# Recognition of a response regulator by a nanobody

An asparagine at the end of a helix marks this site on the target, a response regulator. Its amide can both donate and accept hydrogen bonds, and it stands beside a nonpolar patch bordered by acidic side chains. The binder is a 122-residue nanobody.

Target sequence: MDISNNNQKKILLVEDDDNLANVYLARLEVEGFIVRRVPNGEDALASAIEFKPDLVLLDVMMPKVSGFDVLDILRNTPETANLKIIMLTALSQDNDKARANQLGADDYLVKSQVVIADVVDRIKSQLGVND

Starting binder sequence: EVQVVESGGGLVQPGGSLRLSCAASGFSIDTDVVWLGWYRQAPGNQHERVAIIFKFDITLYPDSVKGRFTISRDNAKNTGYLQMNSLKSEDTAVYYCATSVRLGGGYGTDYWGQGTQVTVSS

In silico complex, binder last:
Amino acid sequence: MDISNNNQKKILLVEDDDNLANVYLARLEVEGFIVRRVPNGEDALASAIEFKPDLVLLDVMMPKVSGFDVLDILRNTPETANLKIIMLTALSQDNDKARANQLGADDYLVKSQVVIADVVDRIKSQLGVND
Amino acid sequence: EVQVVESGGGLVQPGGSLRLSCAASGFSIDTDVVWLGWYRQAPGNQHERVAIIFKFDITLYPDSVKGRFTISRDNAKNTGYLQMNSLKSEDTAVYYCATSVRLGGGYGTDYWGQGTQVTVSS
């Protein structure tokens, strides 16, 4: 019996840079994900509850409400506490990584240290979807 | 002792207004709170969240109450509020204040009040 899992996984992309967001949107949609992009931390909180993503790809460096703030709030909000959250950020300091881990991030990717294919692989790993 | 206590419930006619209060003790709603929210439960139903306020005063409402209910807080009085306007019979429920409080490192701990009854009836 061929048991296949065709469930489309939903990704919330939180990224304030429109050019970078468009690159990720295009690639993730080609990979078969349903993707919603929001440009800031406030919209990320609302969308995580409304859109009910399977995974959040979360930038840290955002004005007003940072990705650390979003991570912290989601982990302490019952309906989103178990969301898969990958930080994707320019911040590369060990203290930033430790802070994300303490707050409950599932993974931490530094934008300058990964190519988009690496990010896709990490998303698939977190969601348990194989090539 | 960390606790929250609701007040302000009662009987009101359709179209009326009520303001619920959530008095906090044992913690600061300004500095120790990840979120403070209002939930309601009618007989036979699950809890429904009707308002939530996060750090930075970010608020969310479900469509069922959006535009009619407003959550707020007064840090000086250490009290959260739910202003309920244009009340309908379907708003009849027990209303609970709930909050996630962090007094140290790690995740916050959730605290619930005992509830206050709101009845909307002609």
């Amino acid at each position: 019996m061929d048991i296949s899992n065709n469930n489309q996984k939903k990704i919330l992309l939180v990224e304030d840079d429109d050019n970078l967001a468009n690159v990720y949107l295009a690639r993730l949609e080609v990979e078969g994900f349903i993707v919603r992009r929001v440009p800031n931390g406030e919209d990320a909180l609302a969308s995580a509850i409304e859109f009910k993503p399977d995974l959040v790809l979360l930038d840290v460096m955002m004005p007003k409400v940072s990705g650390f703030d979003v991570l912290d709030i989601l982990r302490n909000t019952p309906e989103t506490a178990n969301l898969k959250i990958i930080m994707l950020t320019a911040l590369s300091q060990d203290n930033d990584k430790a802070r994300a881990n303490q707050l409950g991030a599932d993974d931490y990717l530094v934008k300058s240290q990964v190519v988009i294919a690496d990010v896709v692989d990490r998303i698939k790993s977190q969601l348990g979807v194989n090539d | 002792e960390v606790q929250v206590v609701e007040s302000g419930g009662g009987l009101v006619q359709p179209g009326g207004s009520l303001r619920l209060s959530c008095a906090a003790s044992g913690f600061s709603i300004d500095t120790d709170v990840v979120w403070l929210g209002w939930y309601r439960q009618a007989p036979g139903n699950q809890h429904e969240r009707v308002a939530i306020i996060f750090k930075f005063d970010i608020t969310l409402y479900p469509d069922s109450v959006k535009g009619r209910f407003t959550i707020s807080r007064d840090n000086a009085k250490n009290t959260g509020y739910l202003q309920m306007n244009s009340l309908k019979s379907e708003d009849t429920a027990v209303y609970y204040c709930a909050t996630s409080v962090r007094l140290g490192g790690g995740y916050g701990t959730d605290y619930w009040g005992q509830g206050t009854q709101v009845t909307v009836s002609s």

All structures and outcomes here are computed, and none has been confirmed by experiment. Residues are numbered sequentially along each chain, without antibody conventions.

In the starting design, the first running best, target Asn76 meets binder Val34 and Trp35 of CDR1 and Gly108 of CDR3. The CDR2 residues Phe54, Phe56, Ile58 and Leu60 cover the nonpolar patch, while binder Arg49 and Arg102 form salt bridges with target Glu79 and Asp72, respectively.

## 1. I58M

With I58M, the binder is predicted to bind the target less avidly. Ile58 of CDR2 rests against target Glu42, Leu45 and Val65, whereas the mutant cannot be placed reliably on the target. Flexible methionine may pay more to settle onto this surface and gain nothing in return.

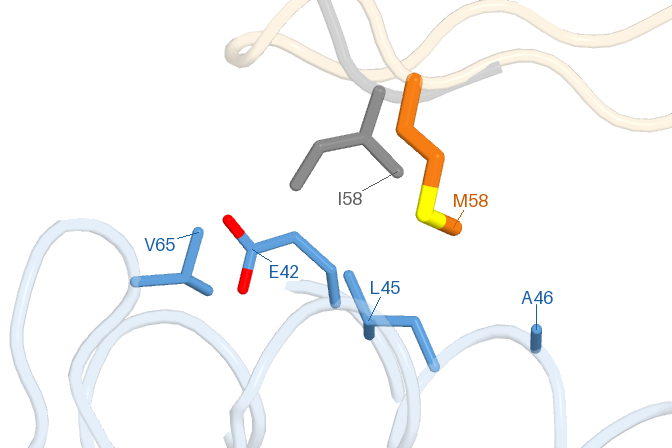
I58M beside target Glu42, Leu45, Ala46 and Val65, with the old side chain gray, the new one orange and target residues blue. In every panel, a dashed line is a polar contact in that particular model; only those that persist from model to model count as bonds in the text.

## 2. I58L

As a variant of the running best, I58L is expected to be a weaker binder. No dependable binding geometry emerges to show whether leucine still reaches target Glu42, Leu45 and Val65. Because leucine is an isomer of isoleucine, the result suggests that nonpolar bulk alone is insufficient here.

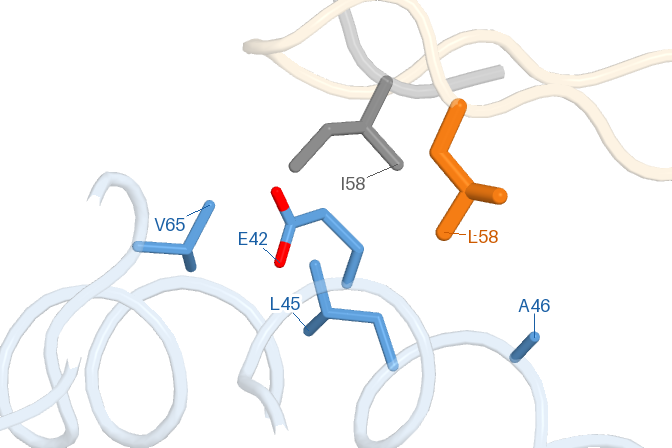
I58L with target Glu42, Leu45, Ala46 and Val65.

## 3. W35H

Within the binder, the W35H change decreases predicted affinity for the target. Trp35 of CDR1 hydrogen-bonds to the backbone of target Asn76 and lies against Pro78; the mutant's arrangement is uncertain. Histidine can also donate a hydrogen bond, but its smaller ring probably cannot do so while covering the proline.

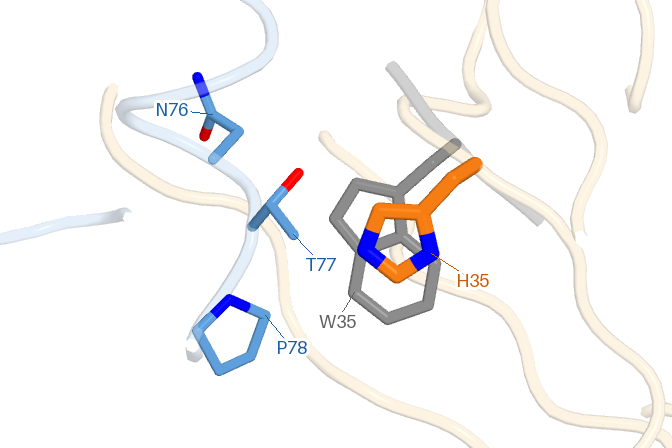
W35H with target Asn76, Thr77 and Pro78.

## 4. V34Q

With V34Q, the binder is expected to hold the target less tightly. Val34 of CDR1 touches target Ile73 and Asn76, and no trustworthy contacts can be assigned to glutamine. A plausible cost is the loss of water from a polar amide brought close to the isoleucine.

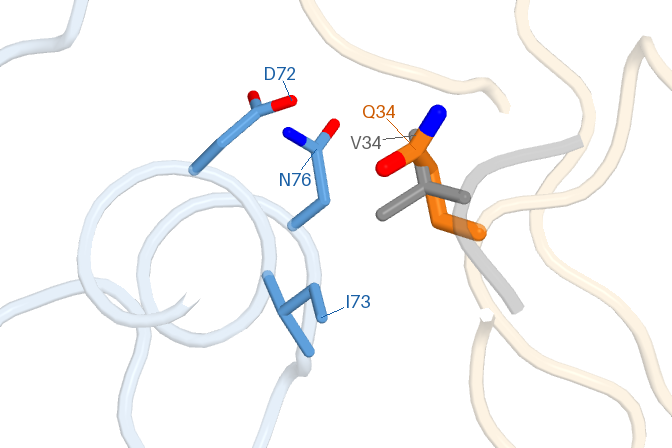
V34Q with target Asp72, Ile73 and Asn76.

## 5. F54V

As a variant of the running best, F54V is predicted to be about equally effective. Phe54 of CDR2 contacts target Ile73, and valine keeps that contact while adding Leu45. A smaller hydrocarbon apparently serves as well as the ring in this setting. The running best retains Phe54.

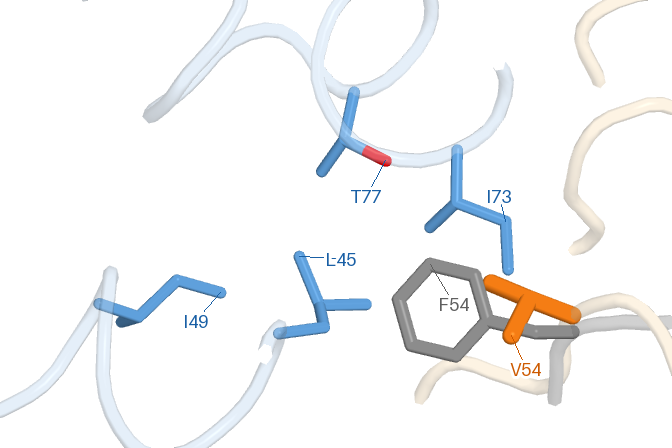
F54V with target Leu45, Ile49, Ile73 and Thr77.

## 6. I58M+R102K+G108Q

Together, the I58M+R102K+G108Q changes lower the computed affinity. They affect Ile58's packing, Arg102's salt bridge to target Asp72 and Gly108's backbone hydrogen bond to target Asn76, although the mutant's placement is too doubtful to say which survive. I58M is already unfavorable alone, so the effects of the CDR3 mutations remain unresolved.

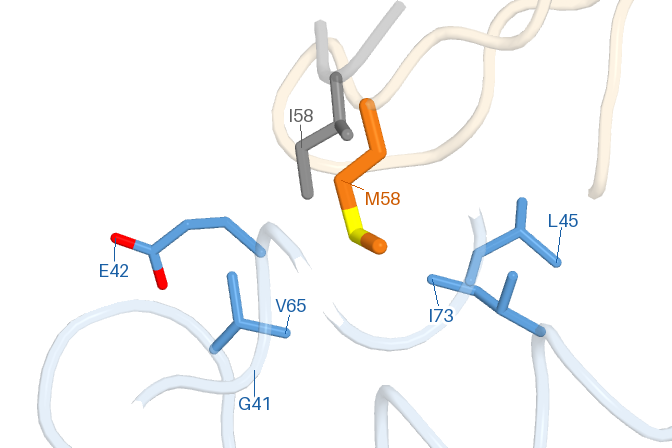
The I58M mutation with target Gly41, Glu42, Leu45, Val65 and Ile73.

## 7. Y107T

With Y107T, the binder is modelled to bind much as before. Tyr107 of CDR3 only grazes target Arg75, Asn76, Leu103 and Gly104, and threonine just brushes Asn76. Such marginal contacts seem to contribute little, and the starting design remains the running best.

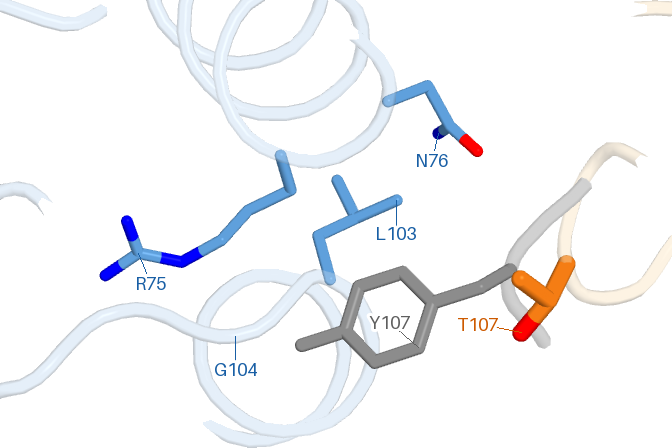
Y107T with target Arg75, Asn76, Leu103 and Gly104.

## 8. V34L

As a variant of the running best, V34L is a stronger binder by prediction. Valine meets target Ile73 and Asn76, whereas leucine leans on Asn76 alone, so these contacts do not explain the gain. Unlike glutamine, leucine adds length without polarity, which may improve the fit at the helix end. V34L is carried forward.

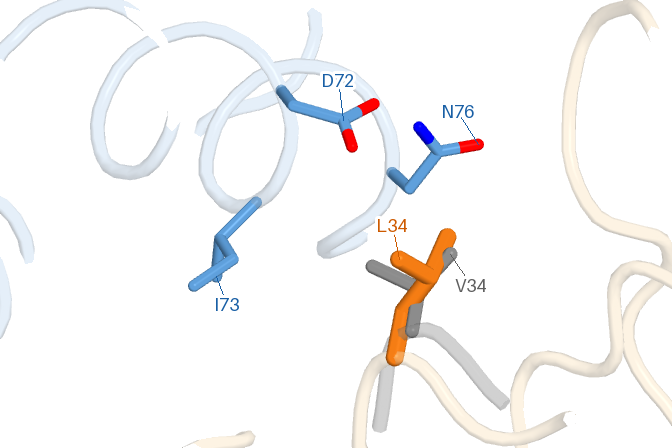
V34L with target Asp72, Ile73 and Asn76.

## 9. F56L

Within the binder, the F56L change reduces expected affinity. Both side chains at this CDR2 position contact target Val65 and Asp69, but their surroundings shift. Binder Lys55 gains a salt bridge to target Asp72, and binder Ile58 gains packing against Leu45 and Val65. Meanwhile, binder Phe54 loses target Ile49 and Thr77, and binder Leu60 also loses Ile49. The ring may help seat the whole loop, and Phe56 stays.

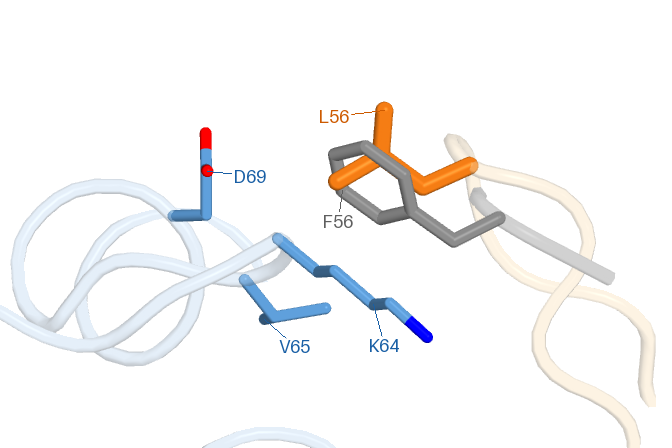
F56L with target Lys64, Val65 and Asp69.

## 10. L60V

With L60V, the binder is predicted to bind far more avidly. Leu60 of CDR2 lies on target Ala46 and Ile49; valine keeps these and adds Glu50. Elsewhere, binder Phe54 gains target Leu45, binder Phe56 gains target Ile73, and framework Tyr39 forms a hydrogen bond to target Glu79. The shorter side chain probably lets the surfaces settle closer together. L60V joins V34L in the running best.

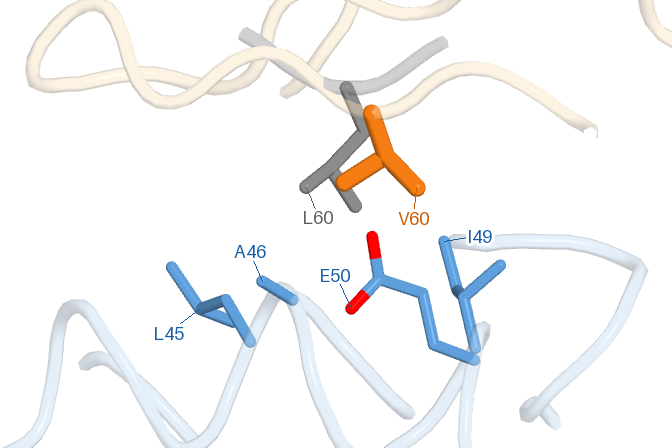
L60V with target Leu45, Ala46, Ile49 and Glu50.

## 11. L34F+F56M+Y107E

As a variant of the running best, L34F+F56M+Y107E is computed to be a weaker binder. Phe34 extends leucine's contact with target Asn76 to Asp72 and Ile73. Met56 keeps target Val65 and Ile73 but loses Asp69. Glu107 skims target Asn76, without tyrosine's faint contact to target Gln102. Crowding, the missing ring or added negative charge near an acidic surface could each be responsible. None of these mutations is kept.

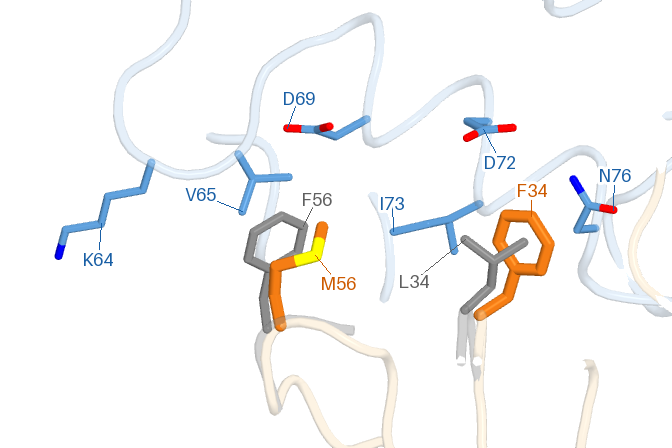
F56M and L34F with target Lys64, Val65, Asp69, Asp72, Ile73 and Asn76.

## 12. L103R+Y107K+G108A

Within CDR3, the L103R+Y107K+G108A changes increase predicted affinity. Binder position 103 has no persistent target contact before or after, and Lys107 gives up tyrosine's glancing contacts. Ala108 packs against target Asn76, where glycine made a backbone hydrogen bond. The new methyl group may help, as may added positive charge near an acidic target, but their contributions cannot be separated. All three mutations are carried forward.

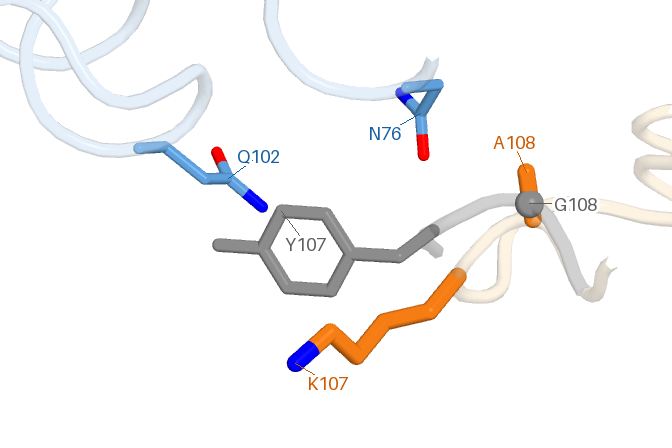
Y107K and G108A with target Asn76 and Gln102.

## 13. F54H

With F54H, the binder is expected to bind less avidly. Phe54 now spans target Leu45, Ile49, Ile73 and Thr77, of which histidine retains only Ile73. Since valine is tolerated in the earlier setting, the likelier difficulty is the polarity of the imidazole rather than its size. Phe54 is retained.

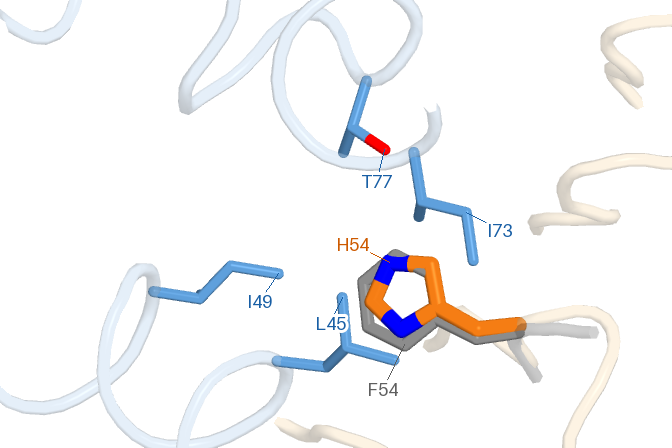
F54H with target Leu45, Ile49, Ile73 and Thr77.

## 14. I58R

As a variant of the running best, I58R is modelled as a comparable binder. Ile58 here contacts target Glu42 and Leu45. Arginine keeps Glu42, exchanges Leu45 for Ala46 and forms a salt bridge with Asp43, while binder Leu34 gains target Ile73. The ion pair, unavailable to methionine or leucine, may offset the altered packing, although those mutants have a different background. Ile58 stays.

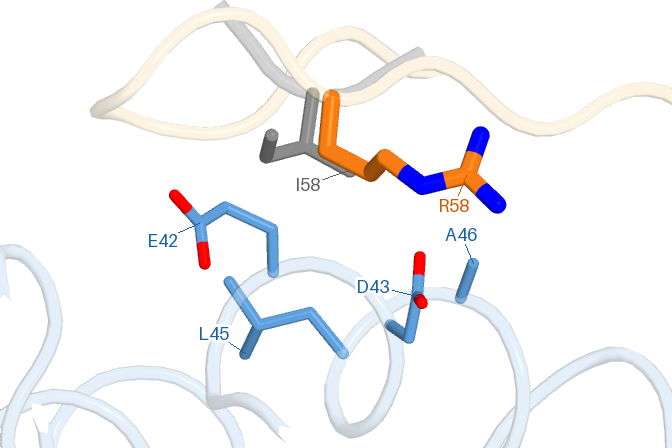
I58R with target Glu42, Asp43, Leu45 and Ala46.

## 15. F54L+F56W+R102Y

Within the binder, the F54L+F56W+R102Y changes sharply decrease predicted affinity. They replace both phenylalanines over target Ile73 and remove the charge that pairs with target Asp72. No reliable complex is obtained, so the loss cannot be traced to a particular contact or mutation. The running best is unchanged.

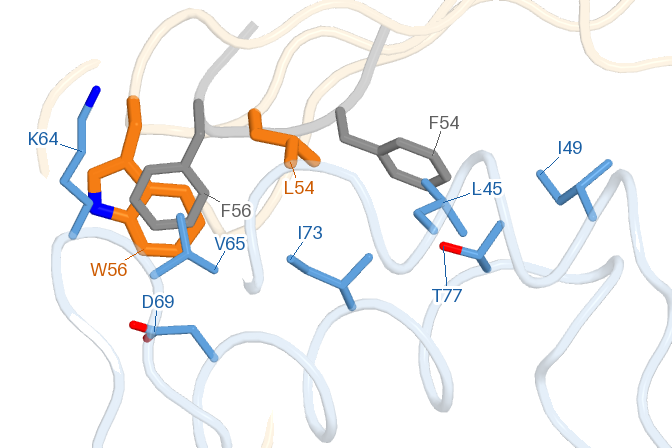
F56W and F54L with target Leu45, Ile49, Lys64, Val65, Asp69, Ile73 and Thr77.

## What the target wants from a binder

The best design overall is V34L+L60V+L103R+Y107K+G108A. It is predicted to bind far more strongly than the start, through a confidently modelled interface.

Final binder sequence: EVQVVESGGGLVQPGGSLRLSCAASGFSIDTDVLWLGWYRQAPGNQHERVAIIFKFDITVYPDSVKGRFTISRDNAKNTGYLQMNSLKSEDTAVYYCATSVRRGGGKATDYWGQGTQVTVSS

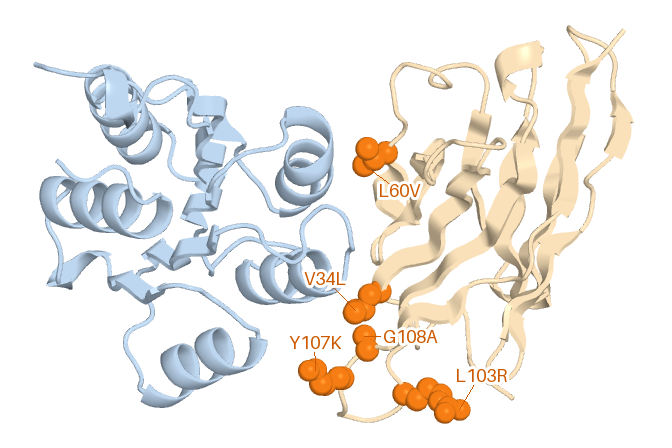
The final complex, with the target pale blue, the binder pale orange and side chains that differ from the start as orange spheres.

The predictions favor a nonpolar CDR2 face: Phe54 across target Leu45, Ile49 and Ile73, Phe56 over Val65 and Asp69, and a compact Val60 against Ala46 and Ile49. Binder position 58 suits isoleucine, or an arginine that reaches target Asp43.

Around target Asn76, they favor aliphatic Leu34 and the large hydrogen-bond donor Trp35. Ala108 is favored as a set with Arg103 and Lys107. At the rim, the target's carboxylates find complementary binder partners: Asp72 pairs with Arg102, Glu79 with Arg49 and Tyr39, and Glu50 with framework Lys66, though none of these partners is varied alone.

The predictions argue against polar replacements at binder positions 34 and 54, smaller side chains at 35 and 56, methionine or leucine at 58, and the extra length of leucine at 60.